The target is the exodeoxyribonuclease 7 small subunit: MRAPKSFEDGMARLETILSQMQSEETTLSESVKLYAEAASLMEYCHAALEKASLQMEEIDAARSEKADPEAEE

The starting antibody Fv, numbered sequentially along each chain: VH: EVQLVQSGAEVKKPGESLKISCKGSGYSFTGGLLGWVRQMPGKGLEWMGMILLVLSETYYSEKFKVQVTISADKSISTAYLQWSSLKASDTAMYYCARRLYFWGEIQVYWGQGTLVTVSS VL: DIVMTQTPLSLSVTPGQPASISCRSSQSLVDSFGINELHWYLQKPGQSPQLLIYEASNRASGVPDRFSGSGSGTDFTLKISRVEAEDVGVYYCMQDLELPGTFGQGTKVEIK

Co-folded model of the target and the binder:
Amino acid sequence: MRAPKSFEDGMARLETILSQMQSEETTLSESVKLYAEAASLMEYCHAALEKASLQMEEIDAARSEKADPEAEE
Amino acid sequence: EVQLVQSGAEVKKPGESLKISCKGSGYSFTGGLLGWVRQMPGKGLEWMGMILLVLSETYYSEKFKVQVTISADKSISTAYLQWSSLKASDTAMYYCARRLYFWGEIQVYWGQGTLVTVSS
Amino acid sequence: DIVMTQTPLSLSVTPGQPASISCRSSQSLVDSFGINELHWYLQKPGQSPQLLIYEASNRASGVPDRFSGSGSGTDFTLKISRVEAEDVGVYYCMQDLELPGTFGQGTKVEIK
């Protein structure tokens, strides 16, 4: 598994990481790696949200331009 | 893509200080771990230490703990390995390596190496 | 520190034949999440090391499927199903279960 496939997958992994970091059994070495992964995932999730936001704006603009002409009758 | 470019080869005398660099490019420098690895001539790889970039926390092998300092300057995407007083036994190739974690997948990028020669 | 022991230290292989490298750790490499923190690197002549296998059995991106890793706990194996000329170099196992990370001594693979 290379990279998250979606924002939702990213958020699910982050929730898992937070749970793992709260465990008393988690070692210092494990916590260091979890912090490193979490930082990378937050950057990915932020970029994915920005991309989705731009796509939603494009869809909204297209739908406004295609307003139903028959409703204006 | 992620690239790590290290500073050039060094020829030094015992007792001199030295700071070598590892500059990252292509992506954010704040994620993952950045480590330093020594390879003495004709020998294997030795883990020296690393820095957790997001927190600027450093972790050392006991062998190297008092001999080197690992640091980073995130504003220029650069990590450093530093000696206050070099010894002839510090003659080696030094690699930086950046470990990134995504979805349980590990990606590791290595610098090209910096040859340090310490001789009288 | 966790000691990593590789065998053999040198391996001479006829092209097209399989190769197998063993790595043993002085203690279990299974972390709190059930993951083996054992990785394999290849250093080709004159090059920086490159990751081959992470977490005992996962091939890194771009690594041919003739490379496979197996094992758990303290005993791990890297296999090359059919050795090619480009596979020449020194293979290292490495653990990062605990700080400090440690490498095995290396296994030099040559074509005979």

Every structure and outcome here comes from computation, not measurement.

Does heavy W103→L, replacing a CDR-H3 tryptophan that rests on target D9, G10 and Y44, outperform the starting design in predicted binding? Yes, and it becomes the working design. Leucine meets target D9, R13 and L41, its backbone hydrogen-bonds to target E37, and heavy F102 gains target L41. The smaller hydrophobic side chain may let the loop settle more snugly.

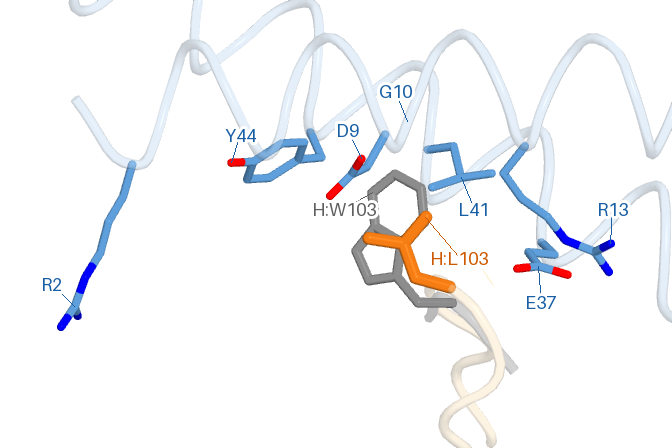
Heavy W103→L near target D9, R13, E37 and L41, with the old side chain gray, the new one orange and target residues blue. The close-ups each come from a single predicted structure, whose polar contacts are dashed; the text counts only contacts that most of the models share.

Is heavy F102→I, which removes a ring lying against target L41 and Y44, positive, negative or null for predicted affinity? Negative, most likely, so phenylalanine stays. Isoleucine finds no lasting contact, and heavy L103 loses target L41. A short, branched side chain probably lacks the ring's reach.

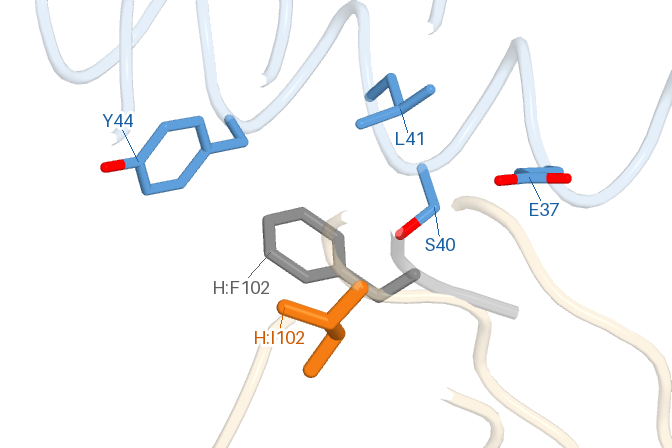
Heavy F102→I beside target S40, L41 and Y44.

In CDR-H2, heavy L52 touches target V32, Y35 and A36. Does L52→N damage modelled binding? It does, severely, and is dropped. The variant cannot be placed reliably on the target, but a polar amide plausibly suits this nonpolar patch poorly.

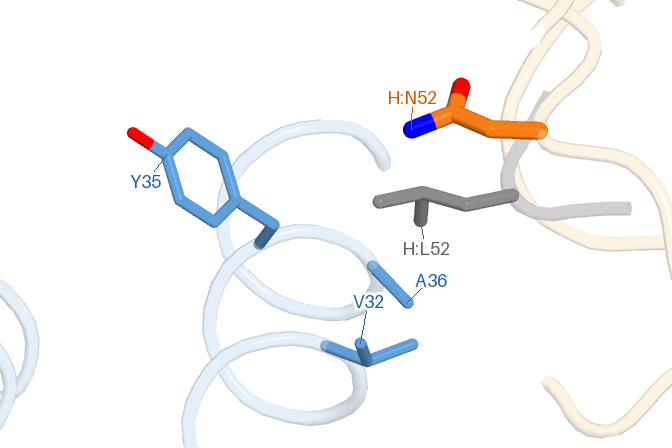
Heavy L52→N, laid onto the earlier pose, with target V32, Y35 and A36.

Heavy L103 contacts target D9, R13, E37 and L41. After L103→D, does predicted binding go down? Yes, steeply, so leucine stays. The binder shifts, aspartate holds no steady contact, and heavy F102 leaves target L41 and Y44. A carboxylate is probably unwelcome between hydrophobic L41 and acidic D9 and E37 on the target.

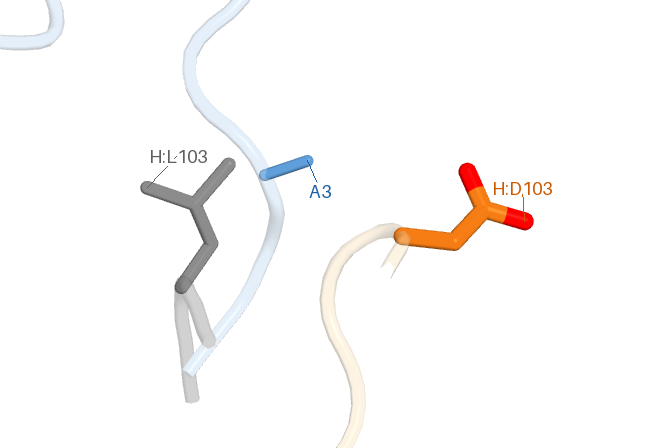
Heavy L103→D near target A3, with the old binder laid onto the new pose.

Heavy V54 touches target A39, and heavy L55 touches target Y35. With V54→M and L55→I together, is the binder expected to hold more tightly? No, far less tightly, and neither is kept. No trustworthy pose emerges, so contacts cannot explain the loss or assign it to either substitution.

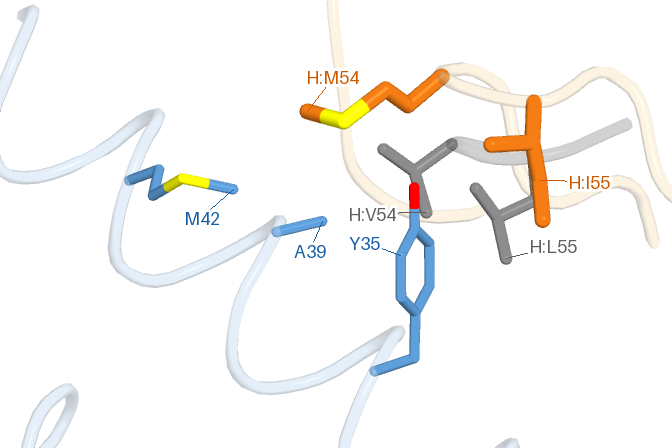
Heavy V54→M and L55→I with target Y35, A39 and M42.

In CDR-H1, heavy S28 hydrogen-bonds to target E43, and the heavy G32 backbone to target S40. Does S28→P with G32→Y outperform the working design in predicted binding? No, it underperforms badly and is set aside. Its placement is uncertain. Proline lacks serine's hydroxyl and tyrosine may crowd the helix, so either could be responsible.

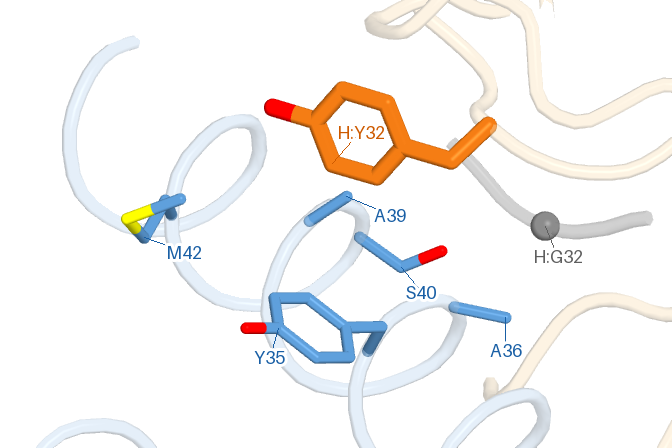
Heavy G32→Y, laid onto the earlier pose, near target A36, A39 and S40.

Heavy Y59 leans on target V32, and light L99 on target S29. How does heavy Y59→T with light L99→Y rate for predicted affinity? Most likely negative, and the working design stands. Threonine makes no stable contact, while the new tyrosine reaches target K33 and A36 in a shifted pose. Salt bridges to target E37 and E43 appear, but apparently fail to repay lost packing on target V32, A39 and L41.

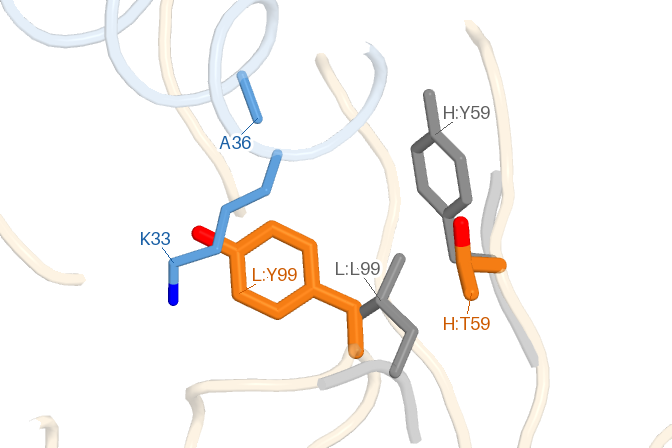
Light L99→Y and heavy Y59→T with target K33 and A36, the old binder laid onto the new pose.

The heavy G31 backbone hydrogen-bonds to target E43, while heavy Q107 has no regular target partner. Do G31→L and Q107→D harm computed binding? They don't; it improves, and both carry forward. Leucine covers target A39, S40 and E43, and aspartate stays out of contact. Heavy S28 loses its hydrogen bond, and heavy F102 its hold on target L41 and Y44. The added packing may outweigh these losses, though this step cannot separate the substitutions.

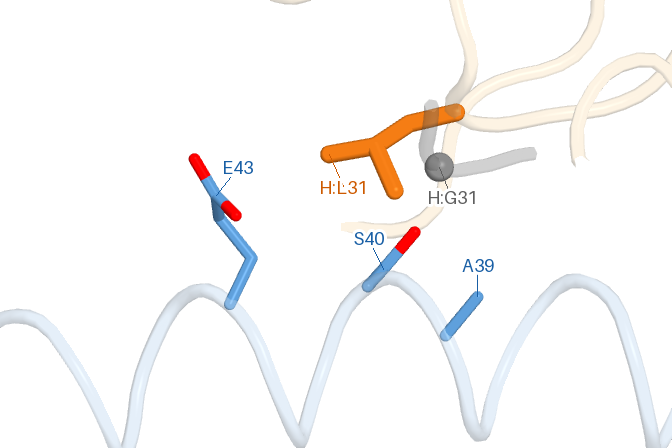
Heavy G31→L with target A39, S40 and E43.

Heavy R99 sits near the like charge of target K33, and light F33 lies against target Q20, E30 and L34. Does predicted binding fall after heavy R99→I and light F33→R? No, it rises, and both join the working design. Isoleucine makes no steady contact, while the new arginine touches target Q20 but approaches positive target R13. Relief of repulsion at target K33 may outweigh that new conflict.

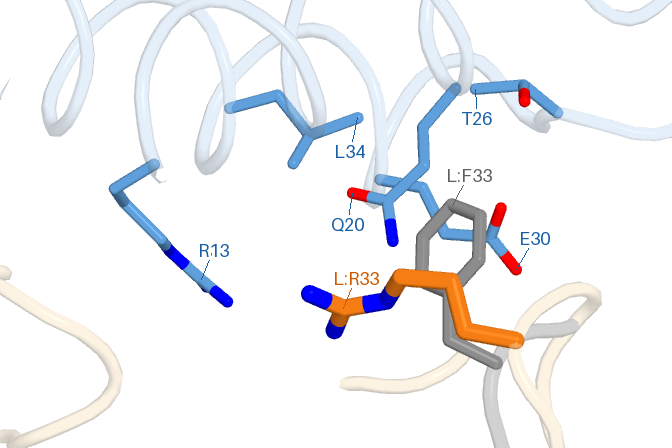
Light F33→R among target R13, Q20, E30 and L34.

Does heavy L52→P, replacing the leucine on target V32, Y35 and A36, tighten modelled binding? No, it is about as tight, and leucine is retained. Proline keeps only target V32, while light L99 gains contacts with target S29, V32 and K33. Those gains, and a side chain that is nonpolar where asparagine is not, may explain the tolerance.

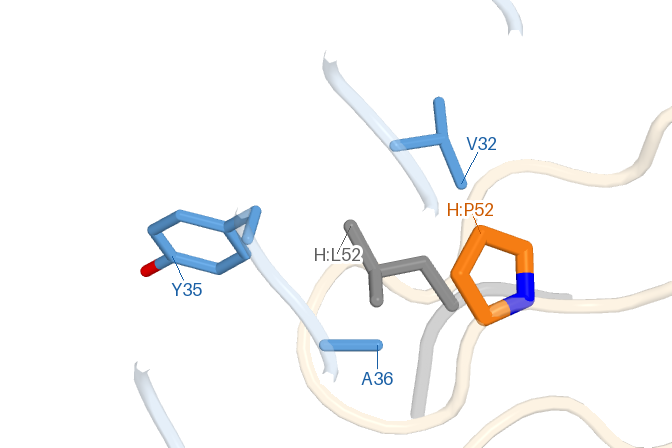
Heavy L52→P beside target V32, Y35 and A36.

Heavy L103 nestles against target D9, R13 and L41, and light D31 against the similarly charged target E30. Does heavy L103→S with light D31→N beat the working design in predicted binding? No, it falls short and is dropped. Serine hydrogen-bonds to target R13 and the target R2 backbone. Asparagine still touches target E30, which now forms a salt bridge with light R33. Losing leucine's packing plausibly costs more than these polar contacts return.

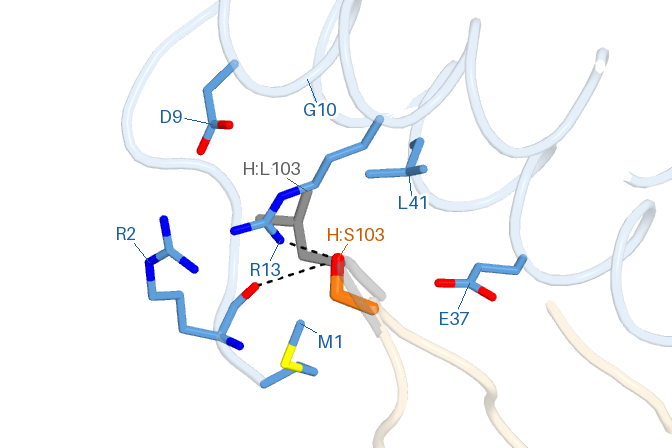
Heavy L103→S with target R2, D9, R13, E37 and L41.

Heavy L31 covers target A39, S40 and E43, and light D31 adjoins target E30. Is heavy L31→F with light D31→N positive, negative or null for expected affinity? Null, most likely, and neither is adopted. Both new residues keep the same partners; light R33 again pairs with target E30, but heavy S28 loses its hydrogen bond. Unless opposing effects cancel here, this points to serine as the previous step's liability.

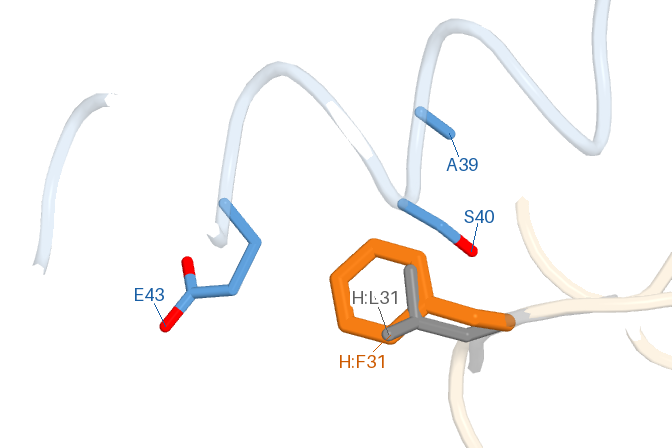
Heavy L31→F against target A39, S40 and E43.

Heavy Y101 spans target K33, A36 and E37. Does Y101→D damage predicted binding? It does, greatly, so tyrosine stays. Aspartate touches only target E37, acid against acid, and the backbones of heavy L103 and G104 lose their hydrogen bonds to that residue. Repulsion and the missing ring probably unsettle the loop together.

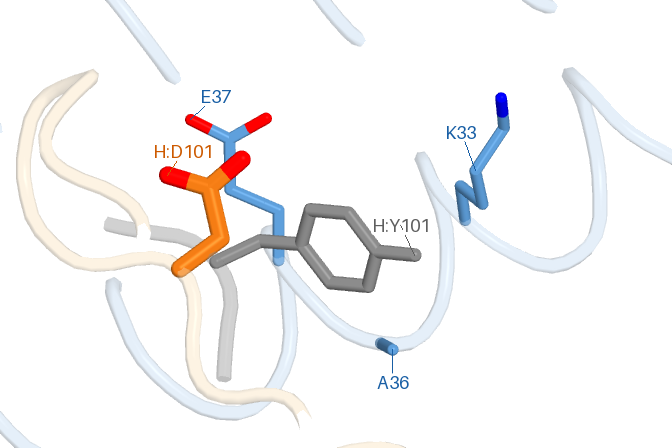
Heavy Y101→D with target K33, A36 and E37.

Light R33 touches target Q20 and lies near target R13. Does computed binding drop after the reversal R33→F? No, it goes up, and phenylalanine is kept. The ring meets target Q20, T26, E30 and L34, likely restoring packing while removing repulsion. This variant differs from the working design before heavy R99→I only by that isoleucine, which therefore earns credit of its own.

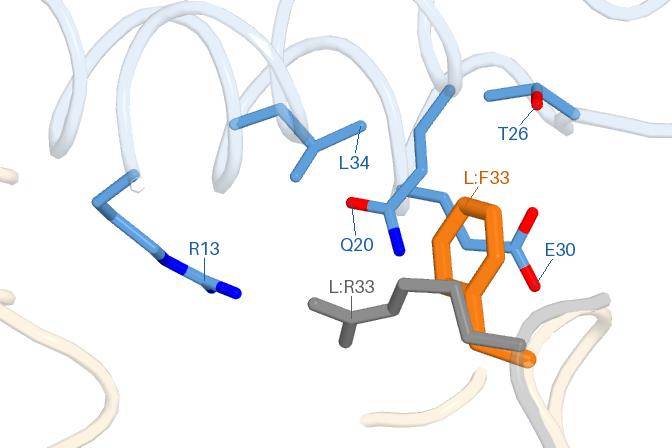
Light R33→F among target R13, Q20, T26, E30 and L34.

Heavy L52 contacts target V32 and A36, and heavy Y101 contacts target K33, A36 and E37. Are L52→W and Y101→K together predicted to give tighter binding? No, much weaker, and both are discarded. Tryptophan touches target V32 and Y35, while heavy V54 and L55 lose that tyrosine. Lysine reaches target E37 but nears target R13. Crowding, repulsion and the loss of the heavy Y101 ring could each contribute.

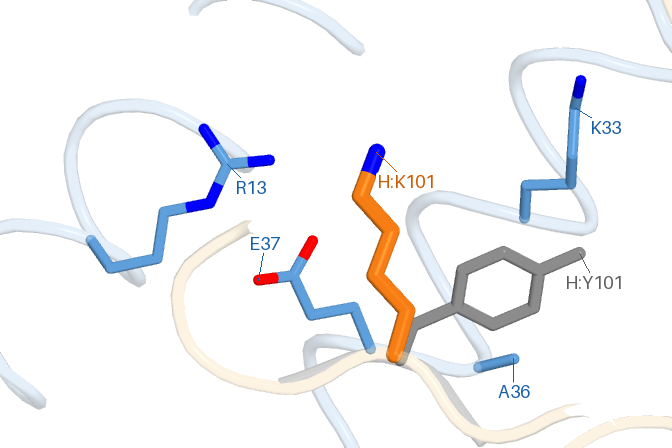
Heavy Y101→K with target R13, K33, A36 and E37.

Heavy F102 now rests on target K5, S40, L41 and Y44. Does F102→L outperform the working design in modelled binding? No, it underperforms and is not kept. Leucine touches only target M1 and L41, and heavy L103 loses target K5, D9 and L41. As with isoleucine, hydrophobicity alone seems unable to replace the broad ring.

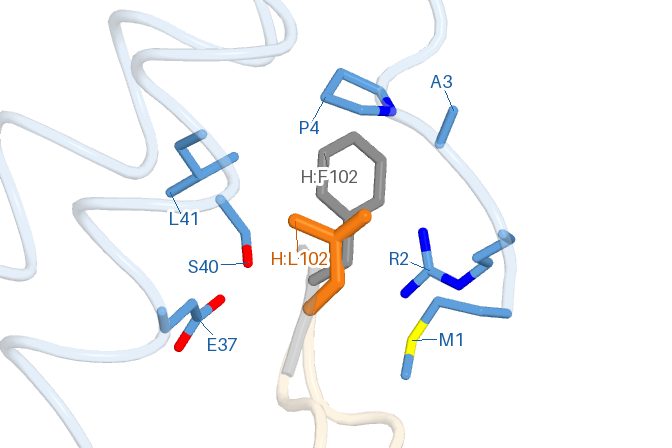
Heavy F102→L near target M1, S40 and L41.

The best design of the series carries heavy G31→L, R99→I, W103→L and Q107→D, and is predicted to bind far better than the start: VH: EVQLVQSGAEVKKPGESLKISCKGSGYSFTLGLLGWVRQMPGKGLEWMGMILLVLSETYYSEKFKVQVTISADKSISTAYLQWSSLKASDTAMYYCARILYFLGEIDVYWGQGTLVTVSS VL: DIVMTQTPLSLSVTPGQPASISCRSSQSLVDSFGINELHWYLQKPGQSPQLLIYEASNRASGVPDRFSGSGSGTDFTLKISRVEAEDVGVYYCMQDLELPGTFGQGTKVEIK

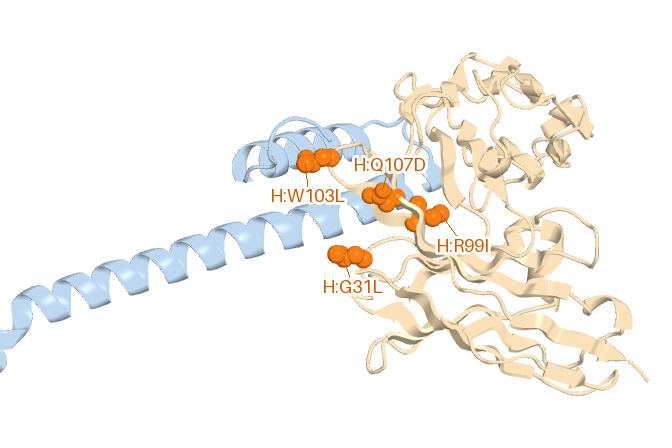
The final complex, with the target pale blue, the binder pale orange and side chains that differ from the start as orange spheres.

The predictions favor a binder that lays nonpolar side chains along the target helix from V32 to Y44. In CDR-H3, they prefer tyrosine at heavy 101, phenylalanine at heavy 102 and leucine at heavy 103, with the loop backbone hydrogen-bonding to target E37. Around target V32, Y35 and A36, they favor a modest nonpolar residue at heavy 52, supported by heavy V54, L55 and Y59, though those three are varied only in pairs. Leucine or phenylalanine appears to suit heavy 31, and heavy 99 does better with isoleucine than arginine.

On the light chain, the models prefer phenylalanine to arginine at position 33. The best design also keeps salt bridges from light E37 and D96 to target K33, and hydrogen bonds from light S32 to target E25 and E30, although no step tests these.

The predictions argue against charge at heavy 101 or an acid at heavy 103, a polar amide at heavy 52, and giving up the ring at heavy 102. More tentatively, they discourage bulk at heavy 32 and 52, and trading established packing for extra hydrogen bonds or salt bridges.